Client: The target is a putative ethyl tert-butyl ether degradation protein from Xylariales, possibly one domain of it: MSATPRTTISISYPQGTKFDMDYYLTKHMPLARAKWAQYGLKGCKVVQYGGADGAPYSVQSLLDFDSAEGWTRAVASPEAQDVMADVANFADKRPSMWVGGTVKEESC

The starting nanobody, numbered sequentially along the chain, is: QVQLVESGGGLVQAGGSLRLSCAASGFELVYSVFHWYRQAPGKEREWVAAIVTGIGVTHYADSVKGRFTISRDNAKNTVYLQMNSLKPEDTAVYYCNVFYFDRDGTFSLYWGQGTQVTVSA

Backbone model:
């Protein structure tokens, strides 16, 4: 019996963060994929928001894990240290992270 | 200020048991993952076990499954590693580490100073 649902991790960087998007897309996200694919990381979406709309975040990534157990193993793993430590190389503020159960994913 | 203090290490004969403690201070947990790592002389640091303190879910390295148990006491803000059936290859400095999310979801990573475990033949 499946113990956990498919899982979305939101990672959000506050407005005003000095953020190196080129590093993030070309170095950090490949690092996260390389380290966490073994734990069920299946994909990501990276979003950049305008500041004029009052959005509380300037950059947000949504990580798609095939289960909540996979996410738990990823953050409990030795590889998590490499991924989390790399944040200082592209952002001057720490992100906020939230874990959600994916209720539906649909292409329209 | 977050601090992690390990204790409970020592010298024990093979087949024996030890219980390590990692006392945390300076934060209230909303969601966190505590780890035990170990490092033997001349070797890379090796992950041992983890616990997600909010829900109590545990994970173990294959080399320690069935012998080691990670647990928590949220009232004492302390995580434990019960080590049974110890072997000489378990000899190492044991470190605790926490990946911590505060109330707004911001993460932090902290390490303890380590405690020596020595298992004699």
């Amino acid at each position: 019996m499946s113990a956990t649902p498919r899982t979305t991790i939101s990672i959000s960087y506050p407005q005003g963060t000095k953020f190196d998007m080129d590093y993030y897309l070309t170095k950090h996200m490949p690092l996260a994929r390389a380290k966490w694919a073994q734990y069920g990381l299946k994909g990501c979406k990276v979003v950049q928001y305008g500041g004029a709309d009052g959005a509380p975040y300037s950059v947000q990534s949504l990580l798609d894990f095939d289960s909540a157990e996979g996410w738990t193993r990823a953050v409990a793993s030795p590889e998590a240290q490499d991924v989390m430590a790399d944040v200082a190389n592209f952002a001057d503020k720490r992100p906020s992270m939230w874990v959600g159960g994916t209720v539906k994913e649909e292409s329209c | 200020q977050v601090q992690l203090v390990e204790s409970g290490g020592g010298l024990v004969q093979a087949g024996g048991s030890l219980r390590l403690s990692c006392a945390a201070s300076g934060f209230e947990l909303v969601y966190s993952v505590f780890h035990w790592y170990r490092q033997a002389p001349g070797k890379e640091r090796e992950w041992v076990a983890a616990i997600v303190t909010g829900i109590g879910v545990t994970h173990y390295a294959d080399s320690v499954k069935g012998r080691f148990t990670i647990s928590r006491d949220n009232a004492k803000n302390t995580v434990y590693l019960q080590m049974n059936s110890l072997k000489p290859e378990d000899t190492a400095v044991y470190y605790c580490n926490v990946f911590y999310f505060d109330r707004d979801g911001t993460f932090s990573l902290y390490w303890g100073q380590g405690t020596q475990v020595t298992v004699s033949a």

Consultant: Every structure and binding effect discussed here is computed, with nothing measured.

Client: What does V57Y/R103E, in the binder's CDR2 and CDR3, do?

Consultant: Computed binding goes up sharply. V57 only grazes the target's T72, whereas tyrosine lies against both T72 and A76, plausibly because its ring reaches farther across that helix. E103 brushes the target's W98, where arginine had no lasting contact, and the binder's L109 picks up target A85. The tyrosine is the likelier contributor, though the replacements arrive together. This becomes the current lead.

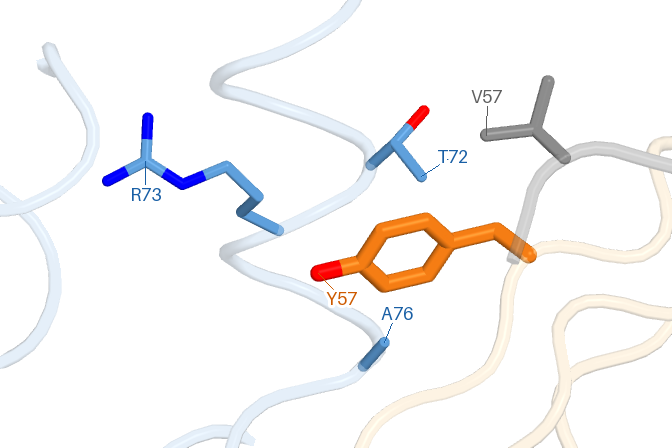
V57Y near target T72, R73 and A76, with the old side chain gray, the new one orange and target residues blue. Here and below, any dashes link polar atoms that lie close in one sampled model; the text counts only contacts that most of the models share.

Client: How about V52I/T106H on that lead?

Consultant: It is predicted to bind much more weakly. In CDR2, isoleucine turns light contact with target T72 and A76 into firmer packing. In CDR3, histidine keeps threonine's contact with target R94 and adds a hydrogen bond to S96, while binder D102 forms a salt bridge with R94. These gains do not explain the drop, and the lead stays.

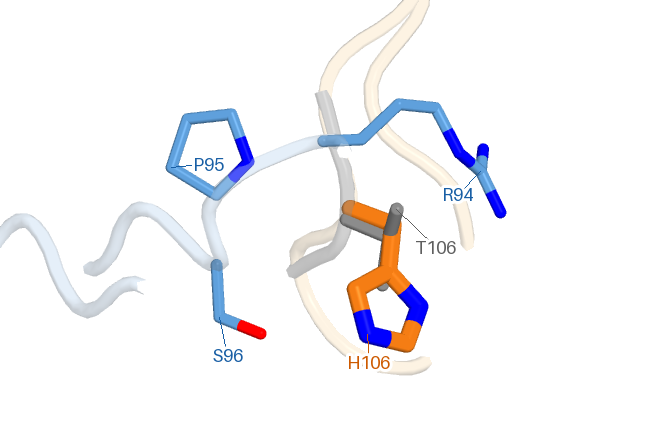
T106H beside target R94, P95 and S96.

Client: And Y31N/T106L?

Consultant: The calculation favors it. Position 31 in CDR1 has no steady target contact with either residue. L106 rests on target R94 as threonine did, and binder F101 gains target M84. Leucine may suit the hydrocarbon stretch of arginine's side chain, but its share of the gain is unclear. Both replacements enter the current lead.

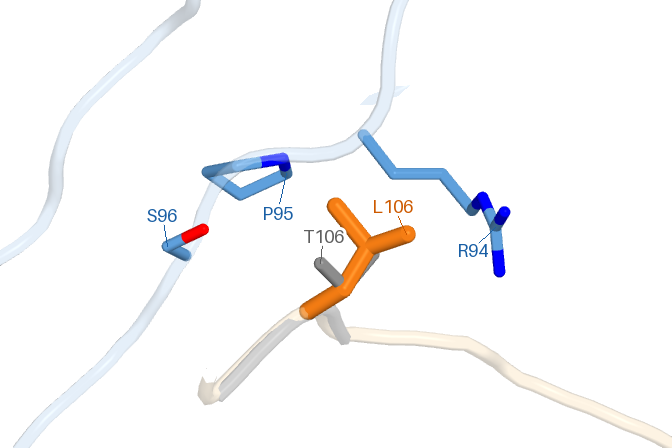
T106L beside target R94, P95 and S96.

Client: What happens with G54R/Y100D?

Consultant: Computed binding goes up. Neither CDR2 position 54 nor CDR3 position 100 holds a contact with the target before or after, so the contacts offer no explanation. An effect on loop shape or charge is possible. This candidate takes over as the current lead.

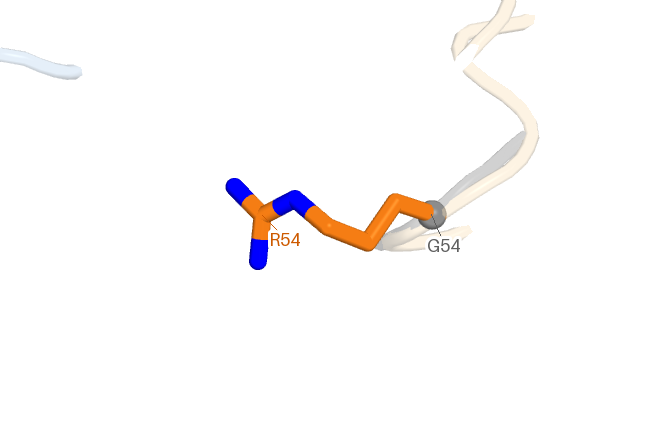
G54R, with no target residue close enough to draw.

Client: Next, Y57L/L109Q?

Consultant: That is strongly disfavored by the calculation. L57 keeps target T72 but loses A76. In CDR3, glutamine trades leucine's packing on target M84 and A85 for a hydrogen bond to Q81, and binder F101 leaves M84. I infer that the polar contact is poor compensation for uncovering nonpolar surface. The lead is unchanged.

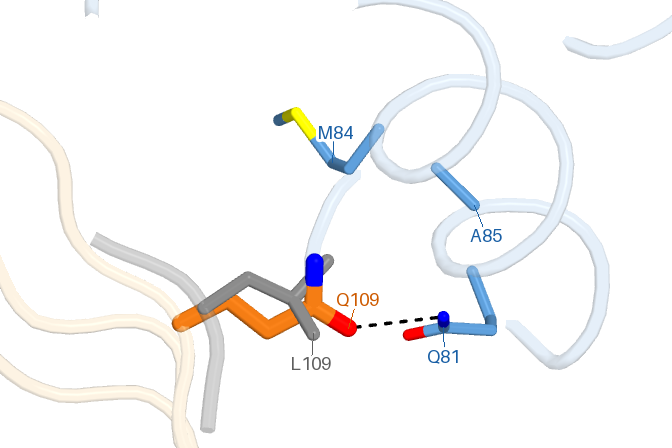
L109Q with target Q81, M84 and A85.

Client: What about F99W/L109M, both in CDR3?

Consultant: Computed binding falls a long way. F99 sits on target A80, Q81 and M84; tryptophan gains V75 but gives up Q81. M109 reaches Q81 and keeps M84 but loses A85, and binder F101 again comes off M84. Shape seems to matter here beyond hydrophobicity, so the lead keeps F99 and L109.

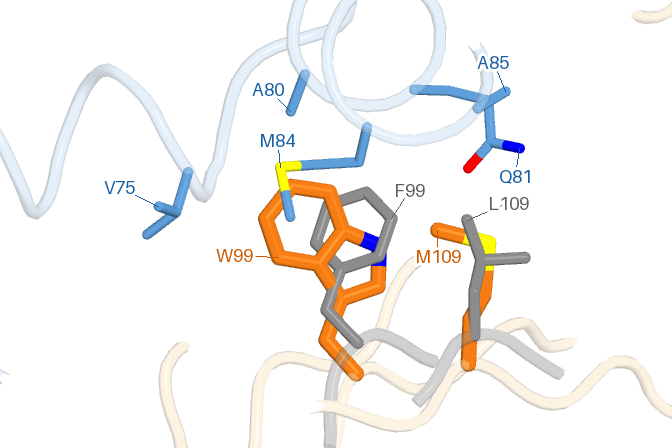
F99W/L109M among target V75, A80, Q81, M84 and A85.

Client: How does Y57E/F101L fare?

Consultant: It is predicted to bind more weakly. Glutamate only skims target T72 and R73, without a salt bridge, and tyrosine's packing on A76 is gone. L101 retains target M97 but misses M84, which phenylalanine also covered. Losing either ring could account for the decline. Neither replacement is kept.

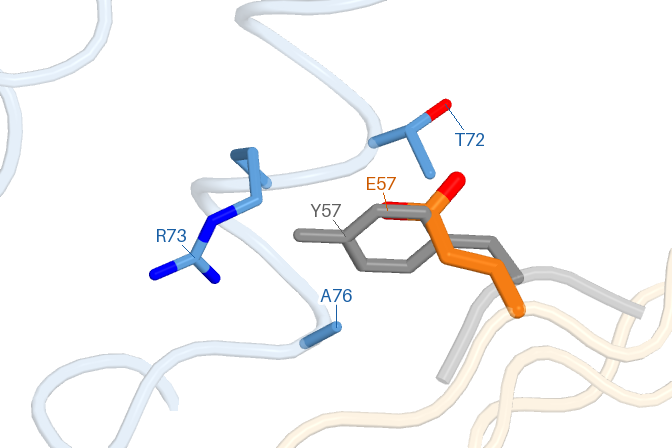
Y57E near target T72, R73 and A76.

Client: And V33S/D104G?

Consultant: The pair is computed to be very unfavorable. In CDR1, valine covers target V75 and A76; serine adds a hydrogen bond to the V75 backbone but loses A76. In CDR3, G104 lacks the backbone hydrogen bond that D104 makes to target W98, perhaps because glycine loosens the loop. The lead stands.

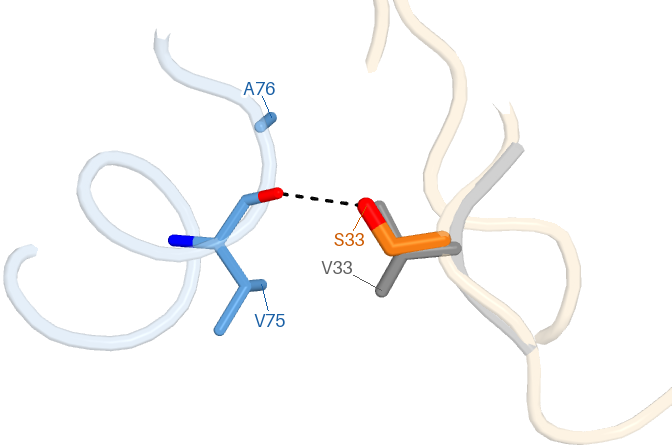
V33S against target V75 and A76.

Client: What does F34V/L106T give?

Consultant: Computed binding is about the same. CDR1 position 34 has no steady target contact either way, and threonine packs on target R94 just as leucine does. That suggests leucine is not essential to the earlier gain from Y31N/T106L. The lead remains, with L106.

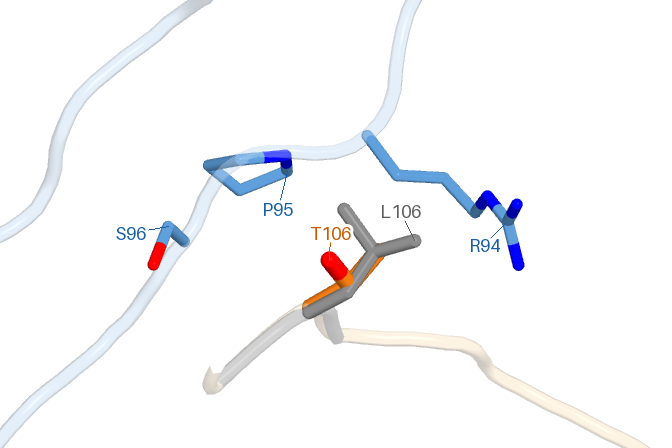
L106T beside target R94, P95 and S96.

Client: How about H35I/A50W, in CDR1 and CDR2?

Consultant: It is heavily disfavored by the calculation, and no reliable bound arrangement emerges. In the lead, H35 hydrogen-bonds to the backbone of target V75, and both H35 and A50 touch A76. Isoleucine's side chain cannot make that bond, and tryptophan may be too large for alanine's space, but new contacts cannot be assigned. Both are dropped.

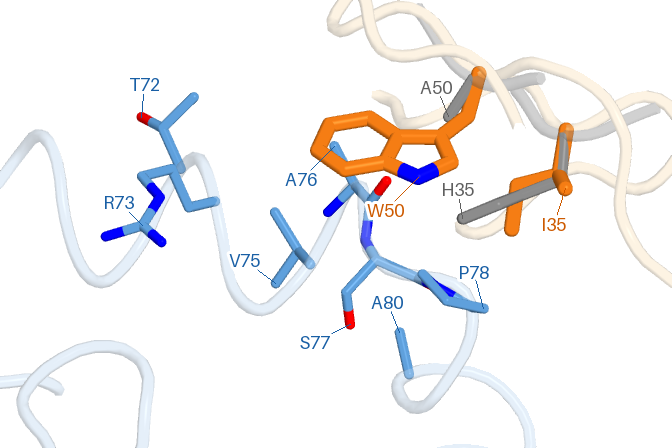
H35I/A50W laid onto the lead's pose, near target V75, A76, S77 and P78.

Client: And H35Y/D104E?

Consultant: Computed binding goes down steeply. Tyrosine preserves the hydrogen bond to target V75 but packs on A80 instead of A76, and binder F101 loses target M84. E104 keeps the backbone bond to target W98. With both bonds intact, I suspect the longer tyrosine disturbs the fit. The lead holds.

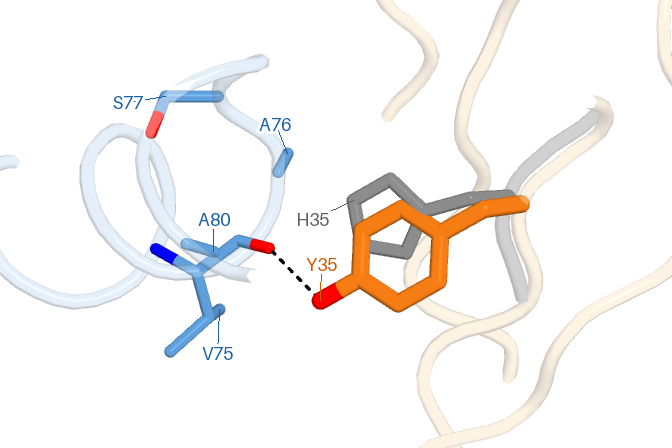
H35Y with target V75, A76, S77 and A80.

Client: What comes of I55T/L106I?

Consultant: It is predicted to bind about as tightly as the lead, which stays. In CDR2, threonine loses isoleucine's faint touch on target T72, while I106 packs on target R94 like leucine. Both positions appear to tolerate modest changes.

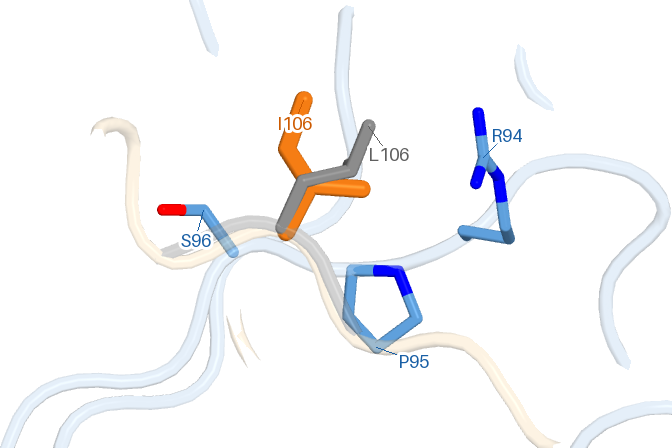
L106I beside target R94, P95 and S96.

Client: What about N97S/F107W in CDR3?

Consultant: This candidate is predicted to bind far more weakly. Binder S97 hydrogen-bonds to target Q81, which asparagine scarcely touched. W107 keeps phenylalanine's packing on target M84, P95 and M97 and adds V87, but loses the backbone-to-backbone bond with P95. Binder F101 and L109 also leave M84, and W111 leaves Q81. The larger ring may push its neighbors away. Neither replacement carries forward.

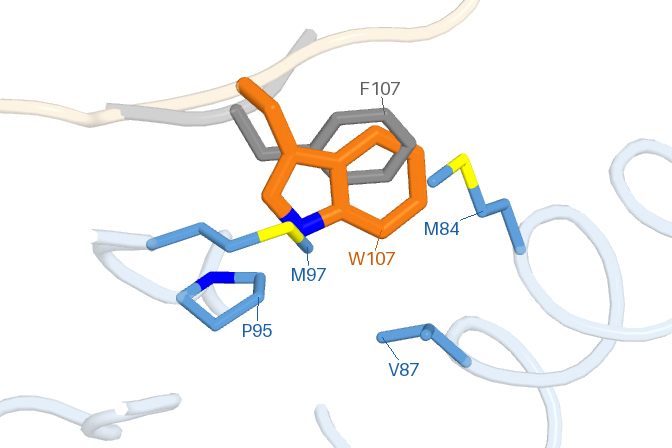
F107W among target M84, V87, P95 and M97.

Client: How does Y57I/G105N do?

Consultant: Computed binding goes down. Isoleucine holds neither of tyrosine's contacts with target T72 and A76. In CDR3, N105 keeps glycine's backbone pairing with target M97, adds another hydrogen bond there and packs on W98, but binder D104 loses its bond to W98. The missing tyrosine is a plausible cause, consistent with the other replacements at 57. The lead is retained.

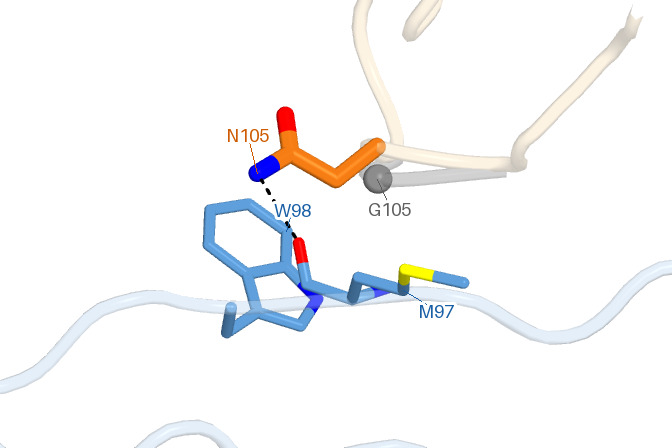
G105N beside target M97 and W98.

Client: And V33L/V52M?

Consultant: The calculation strongly disfavors it and finds no trustworthy pose. In the lead, V33 fits against target V75 and A76, while V52 lightly touches T72 and A76. Longer side chains may crowd this helix, though without a pose that is conjecture. Both valines stay.

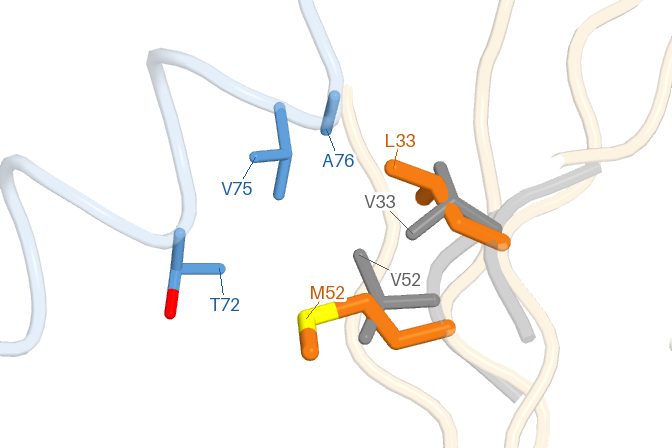
V33L/V52M near target T72, V75 and A76.

Client: What does H35Y/E103P do?

Consultant: It is computed to be highly unfavorable. Proline packs on target W98, which glutamate only brushed. Y35 again keeps the V75 bond while moving from A76 to A80, and binder W47, F99 and F101 lose target S77, A80 and M84 respectively. A similar drop with a different partner strengthens the suspicion against tyrosine here. The lead does not change.

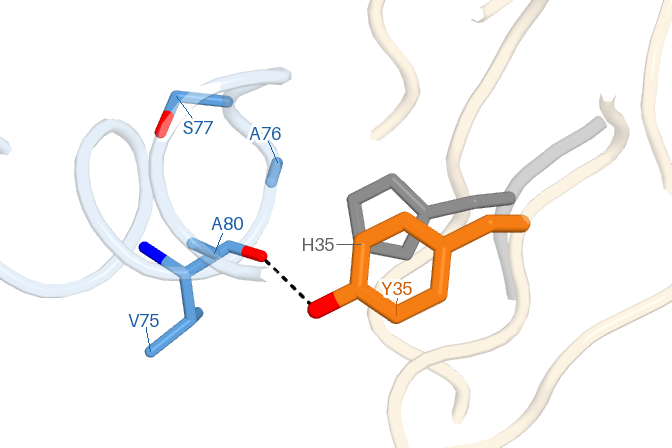
H35Y near target V75, A76, S77 and A80.

Client: And V33R/F99G?

Consultant: Computed binding drops greatly, and the binder shifts on the target. Arginine keeps target V75 but loses A76, while glycine gives up all of phenylalanine's packing on A80, Q81 and M84. Binder D100 gains a salt bridge with target R94, but the hydrogen bonds from H35 to V75 and D104 to W98 disappear. Removing a central ring and adding a long, charged side chain probably unseats the interface. Neither is adopted.

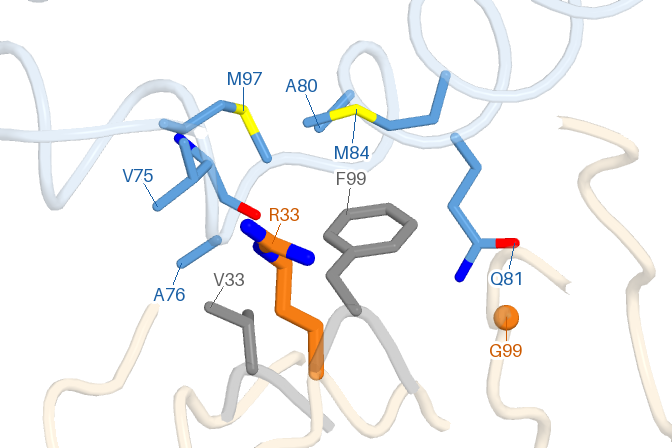
V33R/F99G with target V75, A76, A80, Q81, M84 and M97.

Client: Which design comes out best overall?

Consultant: The lead carrying Y31N/G54R/V57Y/Y100D/R103E/T106L. It is predicted to bind much more tightly than the start, with a confidently modelled interface.

Its sequence is: QVQLVESGGGLVQAGGSLRLSCAASGFELVNSVFHWYRQAPGKEREWVAAIVTRIGYTHYADSVKGRFTISRDNAKNTVYLQMNSLKPEDTAVYYCNVFDFDEDGLFSLYWGQGTQVTVSA

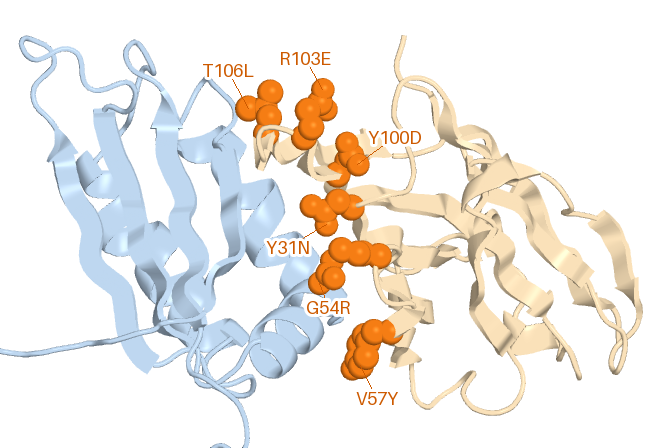
The whole final complex, with the target pale blue, the binder pale orange and side chains that differ from the start as orange spheres.

Client: So what does this target want from a binder?

Consultant: The predictions favor close, largely nonpolar packing secured by hydrogen bonds to the target's backbone, although paired replacements leave individual contributions uncertain. Around target T72, V75 and A76, they favor tyrosine at binder position 57, compact V33, A50 and V52, and H35 bonding to the V75 backbone.

Target M84 is the center of a second patch, covered by binder F99, F101, F107 and L109, with phenylalanine and leucine preferred over the alternatives tried. Binder D104, G105 and F107 make backbone bonds to target W98, M97 and P95. Framework Y37, W47 and W111 cover target S77, P78 and Q81, and binder S108 bonds to R94, though these positions are untested. Binder position 106 accepts leucine, isoleucine or threonine against R94.

The predictions argue against enlarging the binder's snugly fitted residues, removing its contacting rings, or trading nonpolar packing for a new hydrogen bond or salt bridge.